# Side-chain changes in a minibinder against an archaeal iron-dependent repressor domain

Target, an iron-dependent repressor metal-binding and dimerisation domain-containing protein from a Thermoplasmatota archaeon: MCKGDLTKRDREHMITIFLLGGLENPVGPSKLATRRGMSRAGALQKMKRLEEYGVGEYMPKKGLKINCRGKEIIENEILRHHVVENFFQKSLGMGFEEACEESSKLSSEMSERMIELINSSYGDDISCECGLCLDPPFAPEDLKECHWCKQLFEEGDNDR

Starting binder, 64 residues: MSKKKIKETIRLFLKLLIDLLEELEEAEGDDDNEEDIESTMRVAKRLIKLLIKFLKKFKEEKNQ

Computed backbone of the complex, before any changes:
């Protein structure tokens, strides 16, 4: 029995795995560990947790491959983040980096109802300064241009 | 910044806060989940904080 829901941190790890090509091929724990700045053992434990939740399959010696359910969760997380970020930039006049940081704190705790209310307030006038189209499906190569996704992909490269 | 944009922004904040009130009312059953209430209150606090920051920023820009 799973002891809890996917956390915000879990979903961030899923995004990183997706960016490493995890929908097409298994991603090993060492690659995740490097990108997210964690131990290999911690990355393995996280990948096993993701498998238990049902968002991927862990293949011995190869790693975790994200399944269709995992892809949907990842795309929803990316959409939520950018909908809220767009609100902060366009309506509140926040700078790009501030909007990204504030959205990362808030969007994961907002209900789907709240996200849709924000999204519908802009109709077809949706854009992000990172150039990402706010309409899935998202290609991994396009997401690496996204400021937030890039930070998640390079977290392990920060300060030593 | 236009008065129309300011009104639209304030209106959106009010809609979000009303939606949070509705979420609290839905959670008030006999066996309400305390974490859901706490999460809703955290979101409400952040939204109010952002609204106040927005109003202060607009006031500063209007003063030069």

The site lay on a mostly helical stretch of the target, from Phe87 to Tyr122. It combined nonpolar residues, including Phe87, Phe88, Leu92, Leu106, Met114, Leu117 and Ile118, with the charged Glu98, Glu102, Lys105, Glu109 and Arg113. The binder faced it with two helices.

All structures and shifts in binding described here were computed, and none was measured. Each trial changed binder residues in the parent sequence, meaning the best design up to that point, and was compared with it.

## 1. Val43Arg and Lys57Thr

Both changes were in helix 2. Val43 had packed against target Leu106, Glu109 and Met114, and Lys57 had hydrogen-bonded to the backbone of target Gly93. The result was a large predicted loss, and the pair was dropped. The variant could not be placed reliably on the target. A long, charged arginine probably suited valine's largely nonpolar site poorly, although shortening Lys57 may also have contributed.

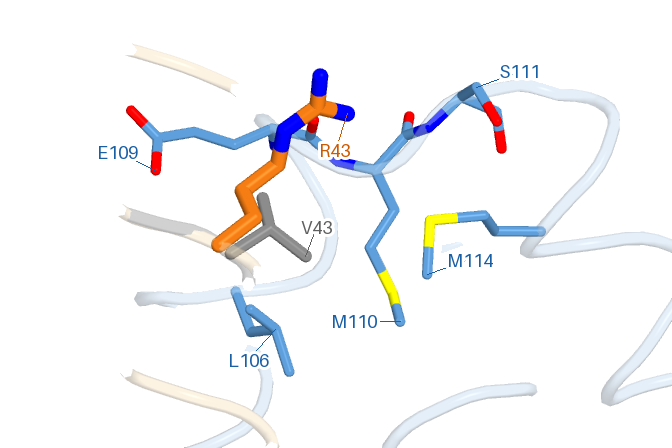
Val43Arg laid onto the parent's pose near target Leu106, Glu109 and Met114, with the old side chain gray, the new one orange and target residues blue. Here and below, any dashes link polar atoms that lie close in one sampled model; a bond that most other predictions lack is treated as absent in the text.

## 2. Glu23Leu and Leu50Lys

Glu23, in helix 1, had hydrogen-bonded to target Ser111, while Leu50, in helix 2, had rested on target Phe88. Together the changes were expected to hurt badly, and neither was kept. No dependable binding arrangement emerged. Removing a hydrogen-bonding group and placing a charge against an aromatic ring were both plausible causes.

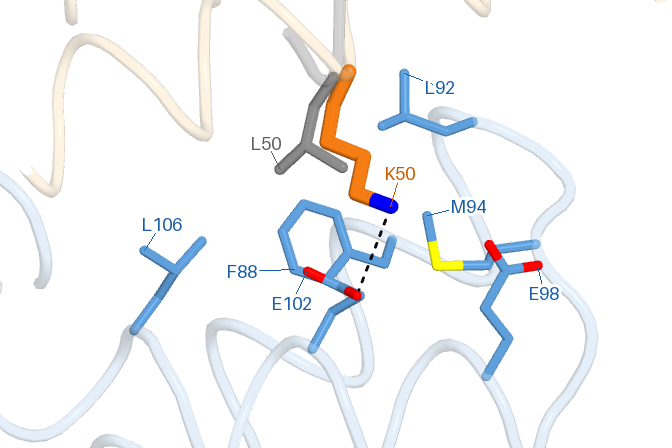
Leu50Lys with target Phe88, Leu92, Met94 and Glu102.

## 3. Glu26Asp

Glu26, in helix 1, had formed a salt bridge with target Arg113. Shortening it left predicted binding about level, so the parent sequence stood. Asp26 made no lasting target contact. The bridge appeared dispensable, perhaps because other acidic binder residues already engaged Arg113.

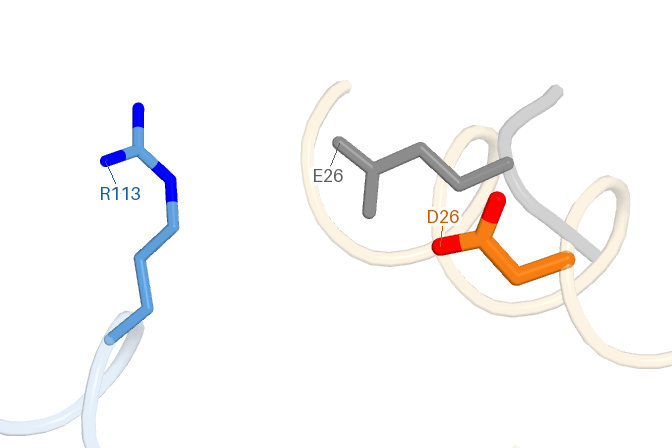
Glu26Asp beside target Arg113.

## 4. Lys5His

Lys5, early in helix 1, had hydrogen-bonded to the backbone of target Lys90. The change brought a predicted gain and entered the parent sequence. His5 bonded instead to the backbone of target Ser91 and packed against that residue. A compact ring able to do both probably fitted this edge of the site better than a flexible lysine.

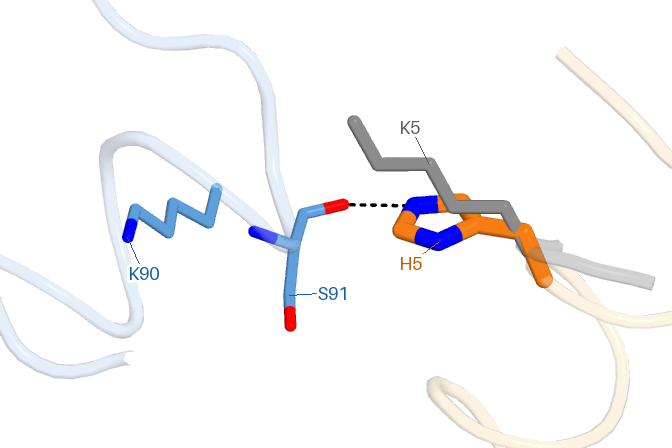
Lys5His with target Lys90 and Ser91.

## 5. Lys3Gln and Asp19Asn

In helix 1, Lys3 had made no persistent target contact. Asp19 had formed a salt bridge with target Arg113 and packed against Arg113, Met114 and Leu117. The pair was expected to help, and both changes were carried forward. Asn19 kept the packing and replaced the bridge with a hydrogen bond, while Gln3 stayed clear of the target. An amide may have sat more comfortably than aspartate beside nonpolar residues, but its effect was not isolated.

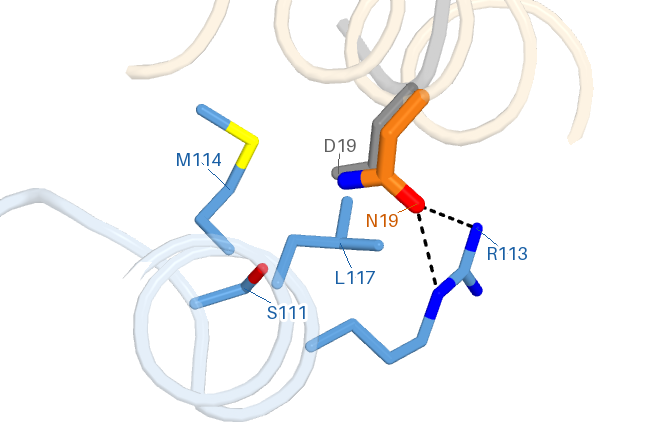
Asp19Asn with target Arg113, Met114 and Leu117.

## 6. Asn19Glu and Lys53Glu

Asn19 had hydrogen-bonded to target Arg113, and Lys53, in helix 2, had paired with target Glu98. No clear predicted gain or loss followed, and the parent sequence was retained. Glu19 kept the packing and formed a salt bridge to Arg113, while binder Glu22 lost its own bridge there and Glu53 disengaged from the target. Position 19 therefore seemed able to accept a charge, though opposing effects could have cancelled.

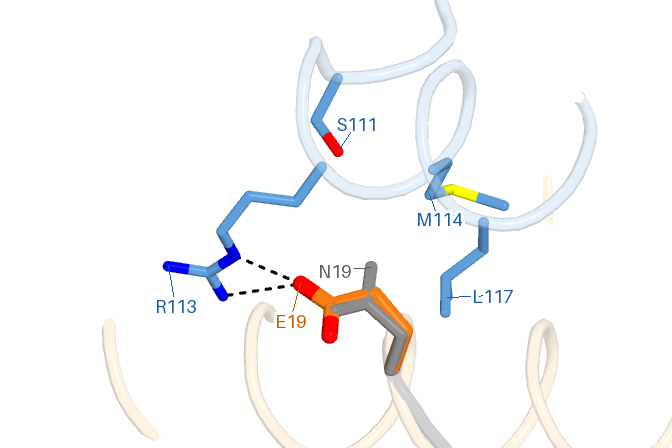
Asn19Glu with target Arg113, Met114 and Leu117.

## 7. Thr9Asn and Glu23Gln

Within helix 1, Thr9 had only grazed target Ser91 and Leu92, and Glu23 had hydrogen-bonded to target Ser111. The predicted loss was large, and both changes were discarded. Asn9 bonded to the Ser91 backbone, but Gln23 merely brushed Ser111 and Met114. Binder Asn19 switched its hydrogen bond from Arg113 to Ser111 and left Leu117. This second setback involving Glu23 suggested that its carboxylate mattered, although Asn9 could have shared responsibility.

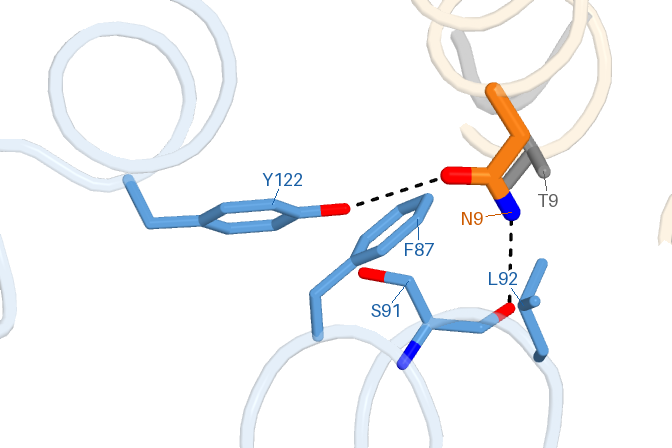
Thr9Asn with target Phe87, Ser91 and Leu92.

## 8. Phe13Leu and Arg42Gln

Phe13, in helix 1, had packed against target Phe87 and Leu92, and Arg42, in helix 2, had formed a salt bridge with target Glu109. These changes were expected to hurt severely and were not adopted. Leu13 reached only Phe87, and Gln42 had no stable partner. Thinner nonpolar packing, the missing charge pair, or both probably accounted for the result.

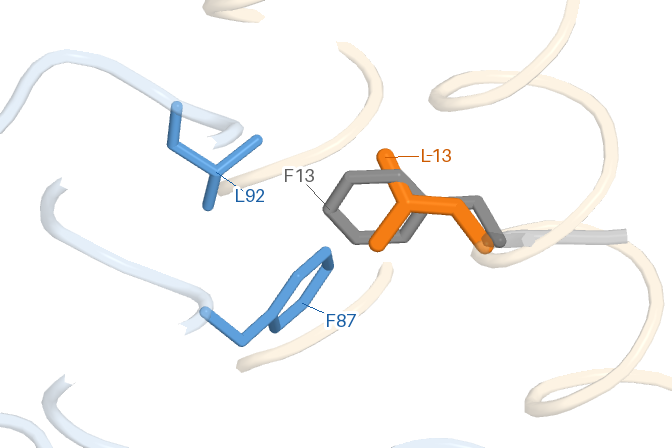
Phe13Leu with target Phe87 and Leu92.

## 9. Asp36Ser

Asp36, in helix 2, had no sustained contact with the target. Predicted binding was essentially unchanged, and the parent sequence stayed. Ser36 also remained unengaged, consistent with a position outside the interface.

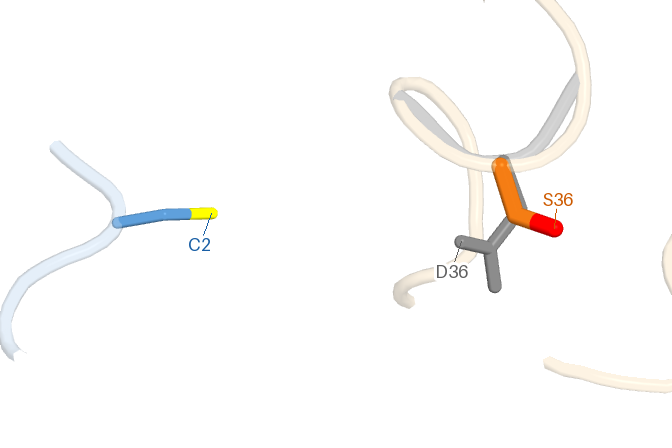
Asp36Ser with target Cys2.

## 10. Leu12Phe and Ser39Arg

Leu12, in helix 1, had packed against target Phe87 and Ser121, while Ser39, in helix 2, had scarcely reached target Glu109. A predicted gain made this variant the parent sequence. Phe12 kept leucine's contacts and added target Ile118 and Tyr122. Arg39 lay against Glu109 and hydrogen-bonded to its backbone.

Elsewhere, binder His5 and Thr9 gained bonds to the backbones of target Lys90 and Ser91, respectively, and binder Glu23 replaced Glu22 in a salt bridge to Arg113. Both larger side chains probably reached previously unused surface, and neither could be credited alone.

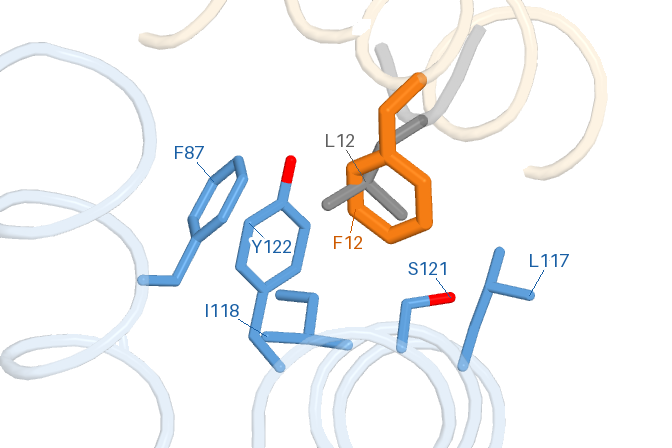
Leu12Phe with target Phe87, Ile118, Ser121 and Tyr122.

## 11. Lys15Val and Phe54Tyr

Lys15, in helix 1, had leaned on target Leu117, and Phe54, in helix 2, on target Leu92. The pair was predicted to be neutral and was set aside. Val15 no longer reached the target, whereas Tyr54 preserved the Leu92 contact, presumably because it retained the aromatic ring.

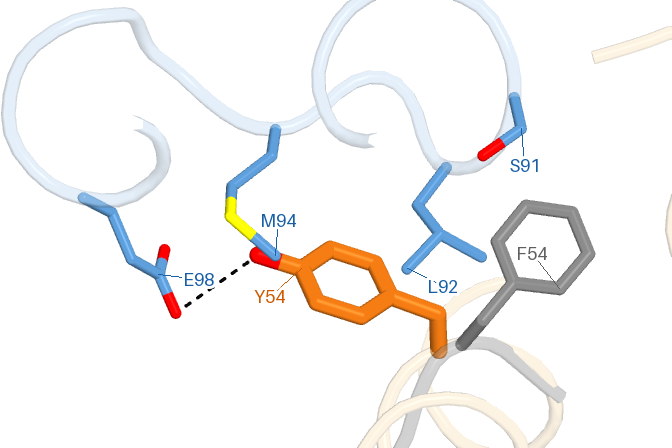
Phe54Tyr with target Leu92, Met94 and Glu98.

## 12. Lys15Val and Asp32Ala

Lys15, the neighbour of target Leu117, was changed alongside Asp32, a loop residue with no regular target contact. The changes were expected neither to help nor to hurt, leaving the parent sequence in place. Neither new residue engaged the target. Having now been removed in two backgrounds without evident cost, the Lys15 contact appeared minor.

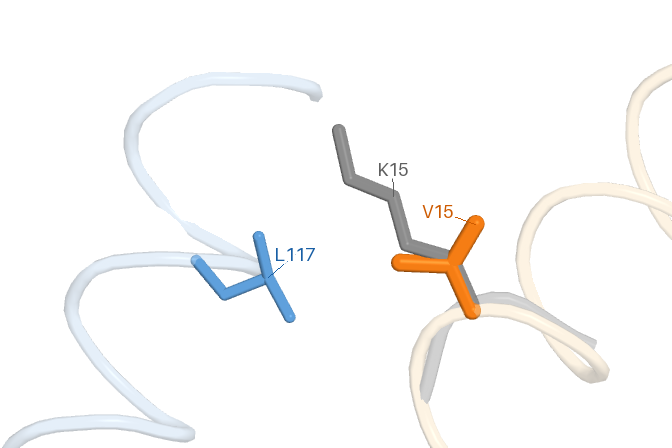
Lys15Val beside target Leu117.

## 13. Leu20Gly and Phe54Tyr

Leu20, in helix 1, had packed against target Met114, and Phe54 against target Leu92. The prediction hardly moved, and the changes were not kept. Gly20 made only marginal contact, and binder Leu16 and Asn19 also left Met114, although binder Val43 gained it. Tyr54 added packing on target Met94 and a hydrogen bond to Glu98. These contacts may have offset the missing leucine, so glycine, which generally destabilises helices, was not shown to be harmless alone.

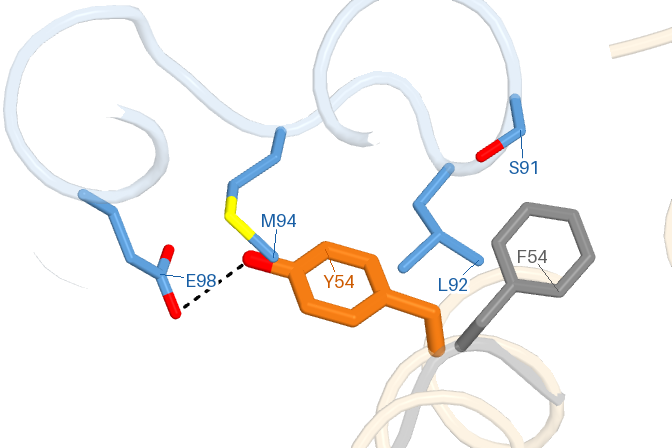
Phe54Tyr with target Leu92, Met94 and Glu98.

## 14. Phe58Tyr

Phe58, late in helix 2, had no lasting target contact. Adding a hydroxyl made no appreciable predicted difference, and the parent sequence remained. Tyr58 likewise lay too far from the target to offer it a hydrogen bond.

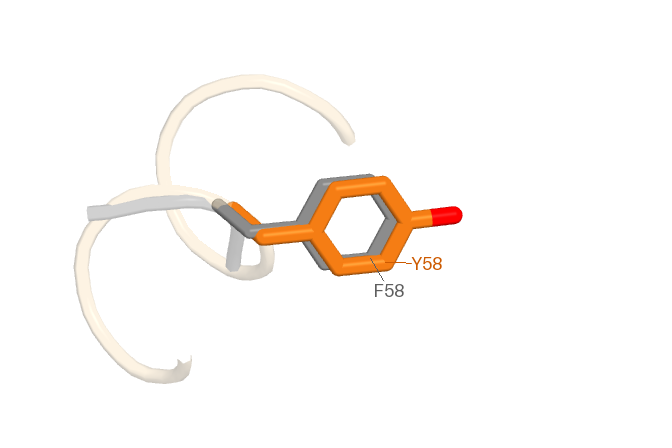
Phe58Tyr, with no target residue close enough to be drawn.

## 15. Glu22Arg and Lys53Glu

Glu22, in helix 1, had only skimmed target Arg113, and Lys53 had formed a salt bridge with target Glu98. Reversing both charges left predicted binding much as before, and neither reversal was retained. Arg22 sat near the like-charged Arg113, which lost its bonds to binder Asn19 and Glu23, and Glu53 found no partner. The contacts did not explain why this cost so little.

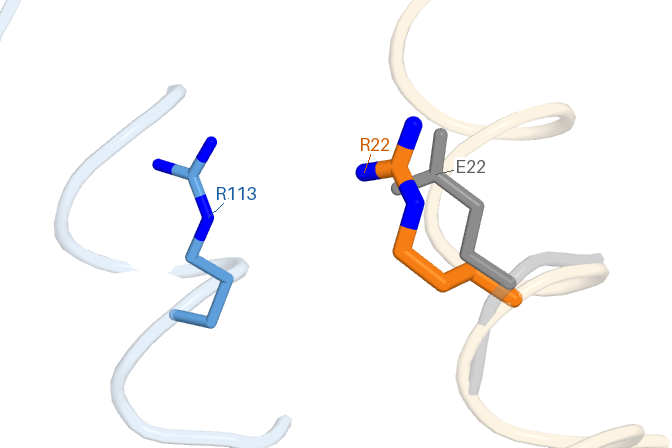
Glu22Arg beside target Arg113.

## 16. Glu26Leu and Val43Ile

Glu26 had paired with target Arg113, and Val43 had packed against target Leu106 and Glu109. The variant was computed to be on a par with the parent sequence and did not replace it. Leu26 lost contact, while Ile43 added target Met110 and Met114. Isoleucine, branched and nonpolar like valine, apparently fitted the site, and the Glu26 bridge again seemed optional.

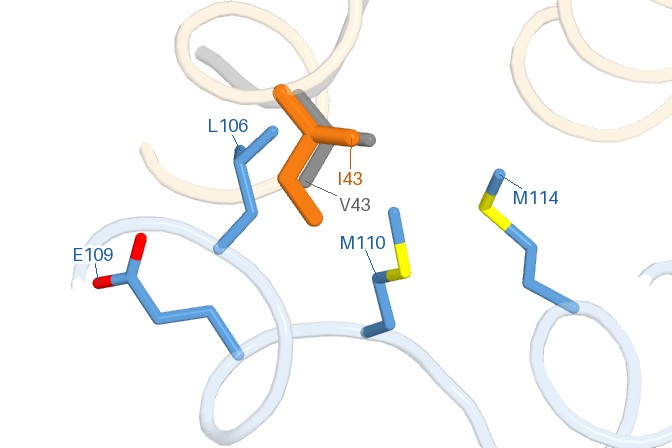
Val43Ile with target Leu106, Glu109, Met110 and Met114.

## 17. Thr9Leu and Val43Asn

Thr9 had packed against target Ser91 and hydrogen-bonded to its backbone, while Val43 had contacted target Leu106 and Glu109. A large predicted loss ruled out the pair. The variant's position on the target was too uncertain to assign contacts. Leucine lacked threonine's hydroxyl, and asparagine introduced a polar group at a packing position; either could have disrupted the interface.

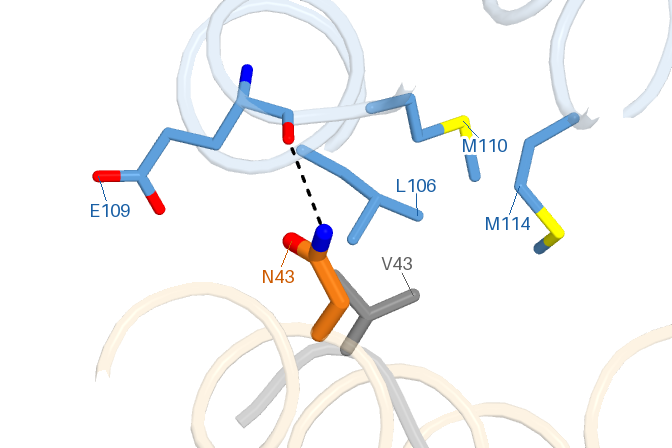
Val43Asn with target Leu106, Glu109, Met110 and Met114.

## 18. Arg39Asn and Val43Met

Arg39 had packed against target Glu109 and bonded to its backbone, a helical turn from where Val43 met target Leu106 and Glu109. The changes were expected to hurt and were dropped. Met43 kept valine's contacts and added target Met110, but Asn39 fell out of contact. Binder Arg42 and Arg46 also lost their salt bridges to target Glu109 and Glu102. Weaker anchoring on this acidic patch was a likely cause, though methionine may have contributed by displacing its neighbours.

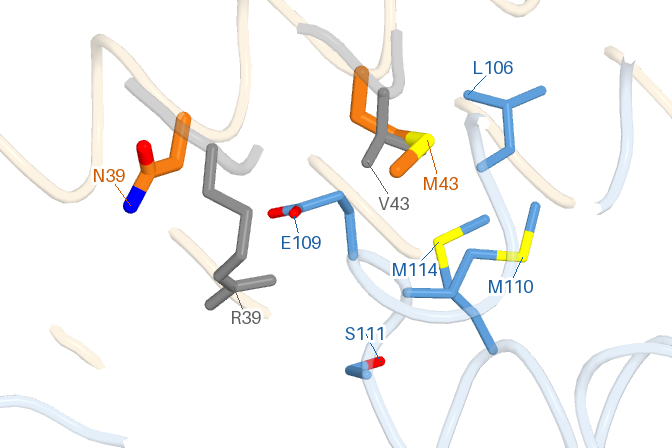
Arg39Asn and Val43Met with target Leu106, Glu109, Met110 and Met114.

## Final design and preferences of the target

The best design came from trial 10 and carried Lys3Gln, Lys5His, Leu12Phe, Asp19Asn and Ser39Arg. It showed a large predicted gain over the starting binder, with a confidently modelled interface.

Final binder: MSQKHIKETIRFFLKLLINLLEELEEAEGDDDNEEDIERTMRVAKRLIKLLIKFLKKFKEEKNQ

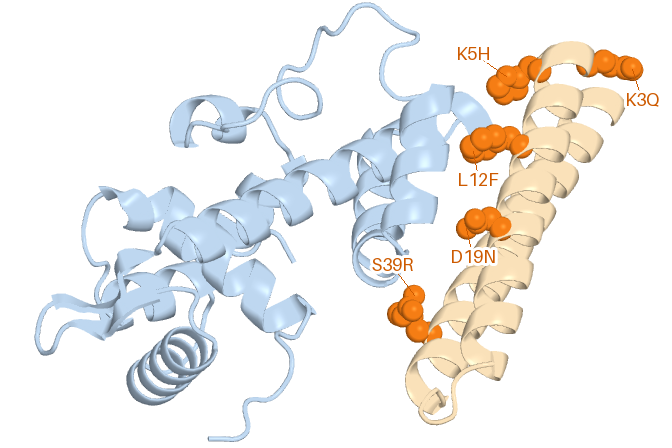
The final complex, with the target pale blue, the binder pale orange and side chains differing from the start shown as orange spheres.

The predictions favored a nonpolar core, with binder Phe12, Phe13 and Leu16 covering target Phe87, Leu92, Met114, Leu117, Ile118 and Tyr122. On helix 2, they favored valine or isoleucine at position 43 against target Leu106, leucine at 50 against Phe88, and an aromatic ring at 54 against Leu92.

Around this core, the favored designs used binder His5 and Thr9 to bond to the target backbone at Lys90 and Ser91, and Asn19 and Glu23 to engage target Arg113 and Ser111. Binder Arg39, Arg42 and Arg46 met the acidic patch at target Glu109 and Glu102. Positions 15, 22, 26, 32, 36, 53 and 58 tolerated the substitutions tried without improving the prediction.

The predictions argued against polar or charged residues at binder positions 43 and 50, a smaller side chain at 13, and replacing Thr9, Glu23, Arg39 or Arg42. Because each of these warnings came from paired changes, they identified combinations to avoid more firmly than individual causes.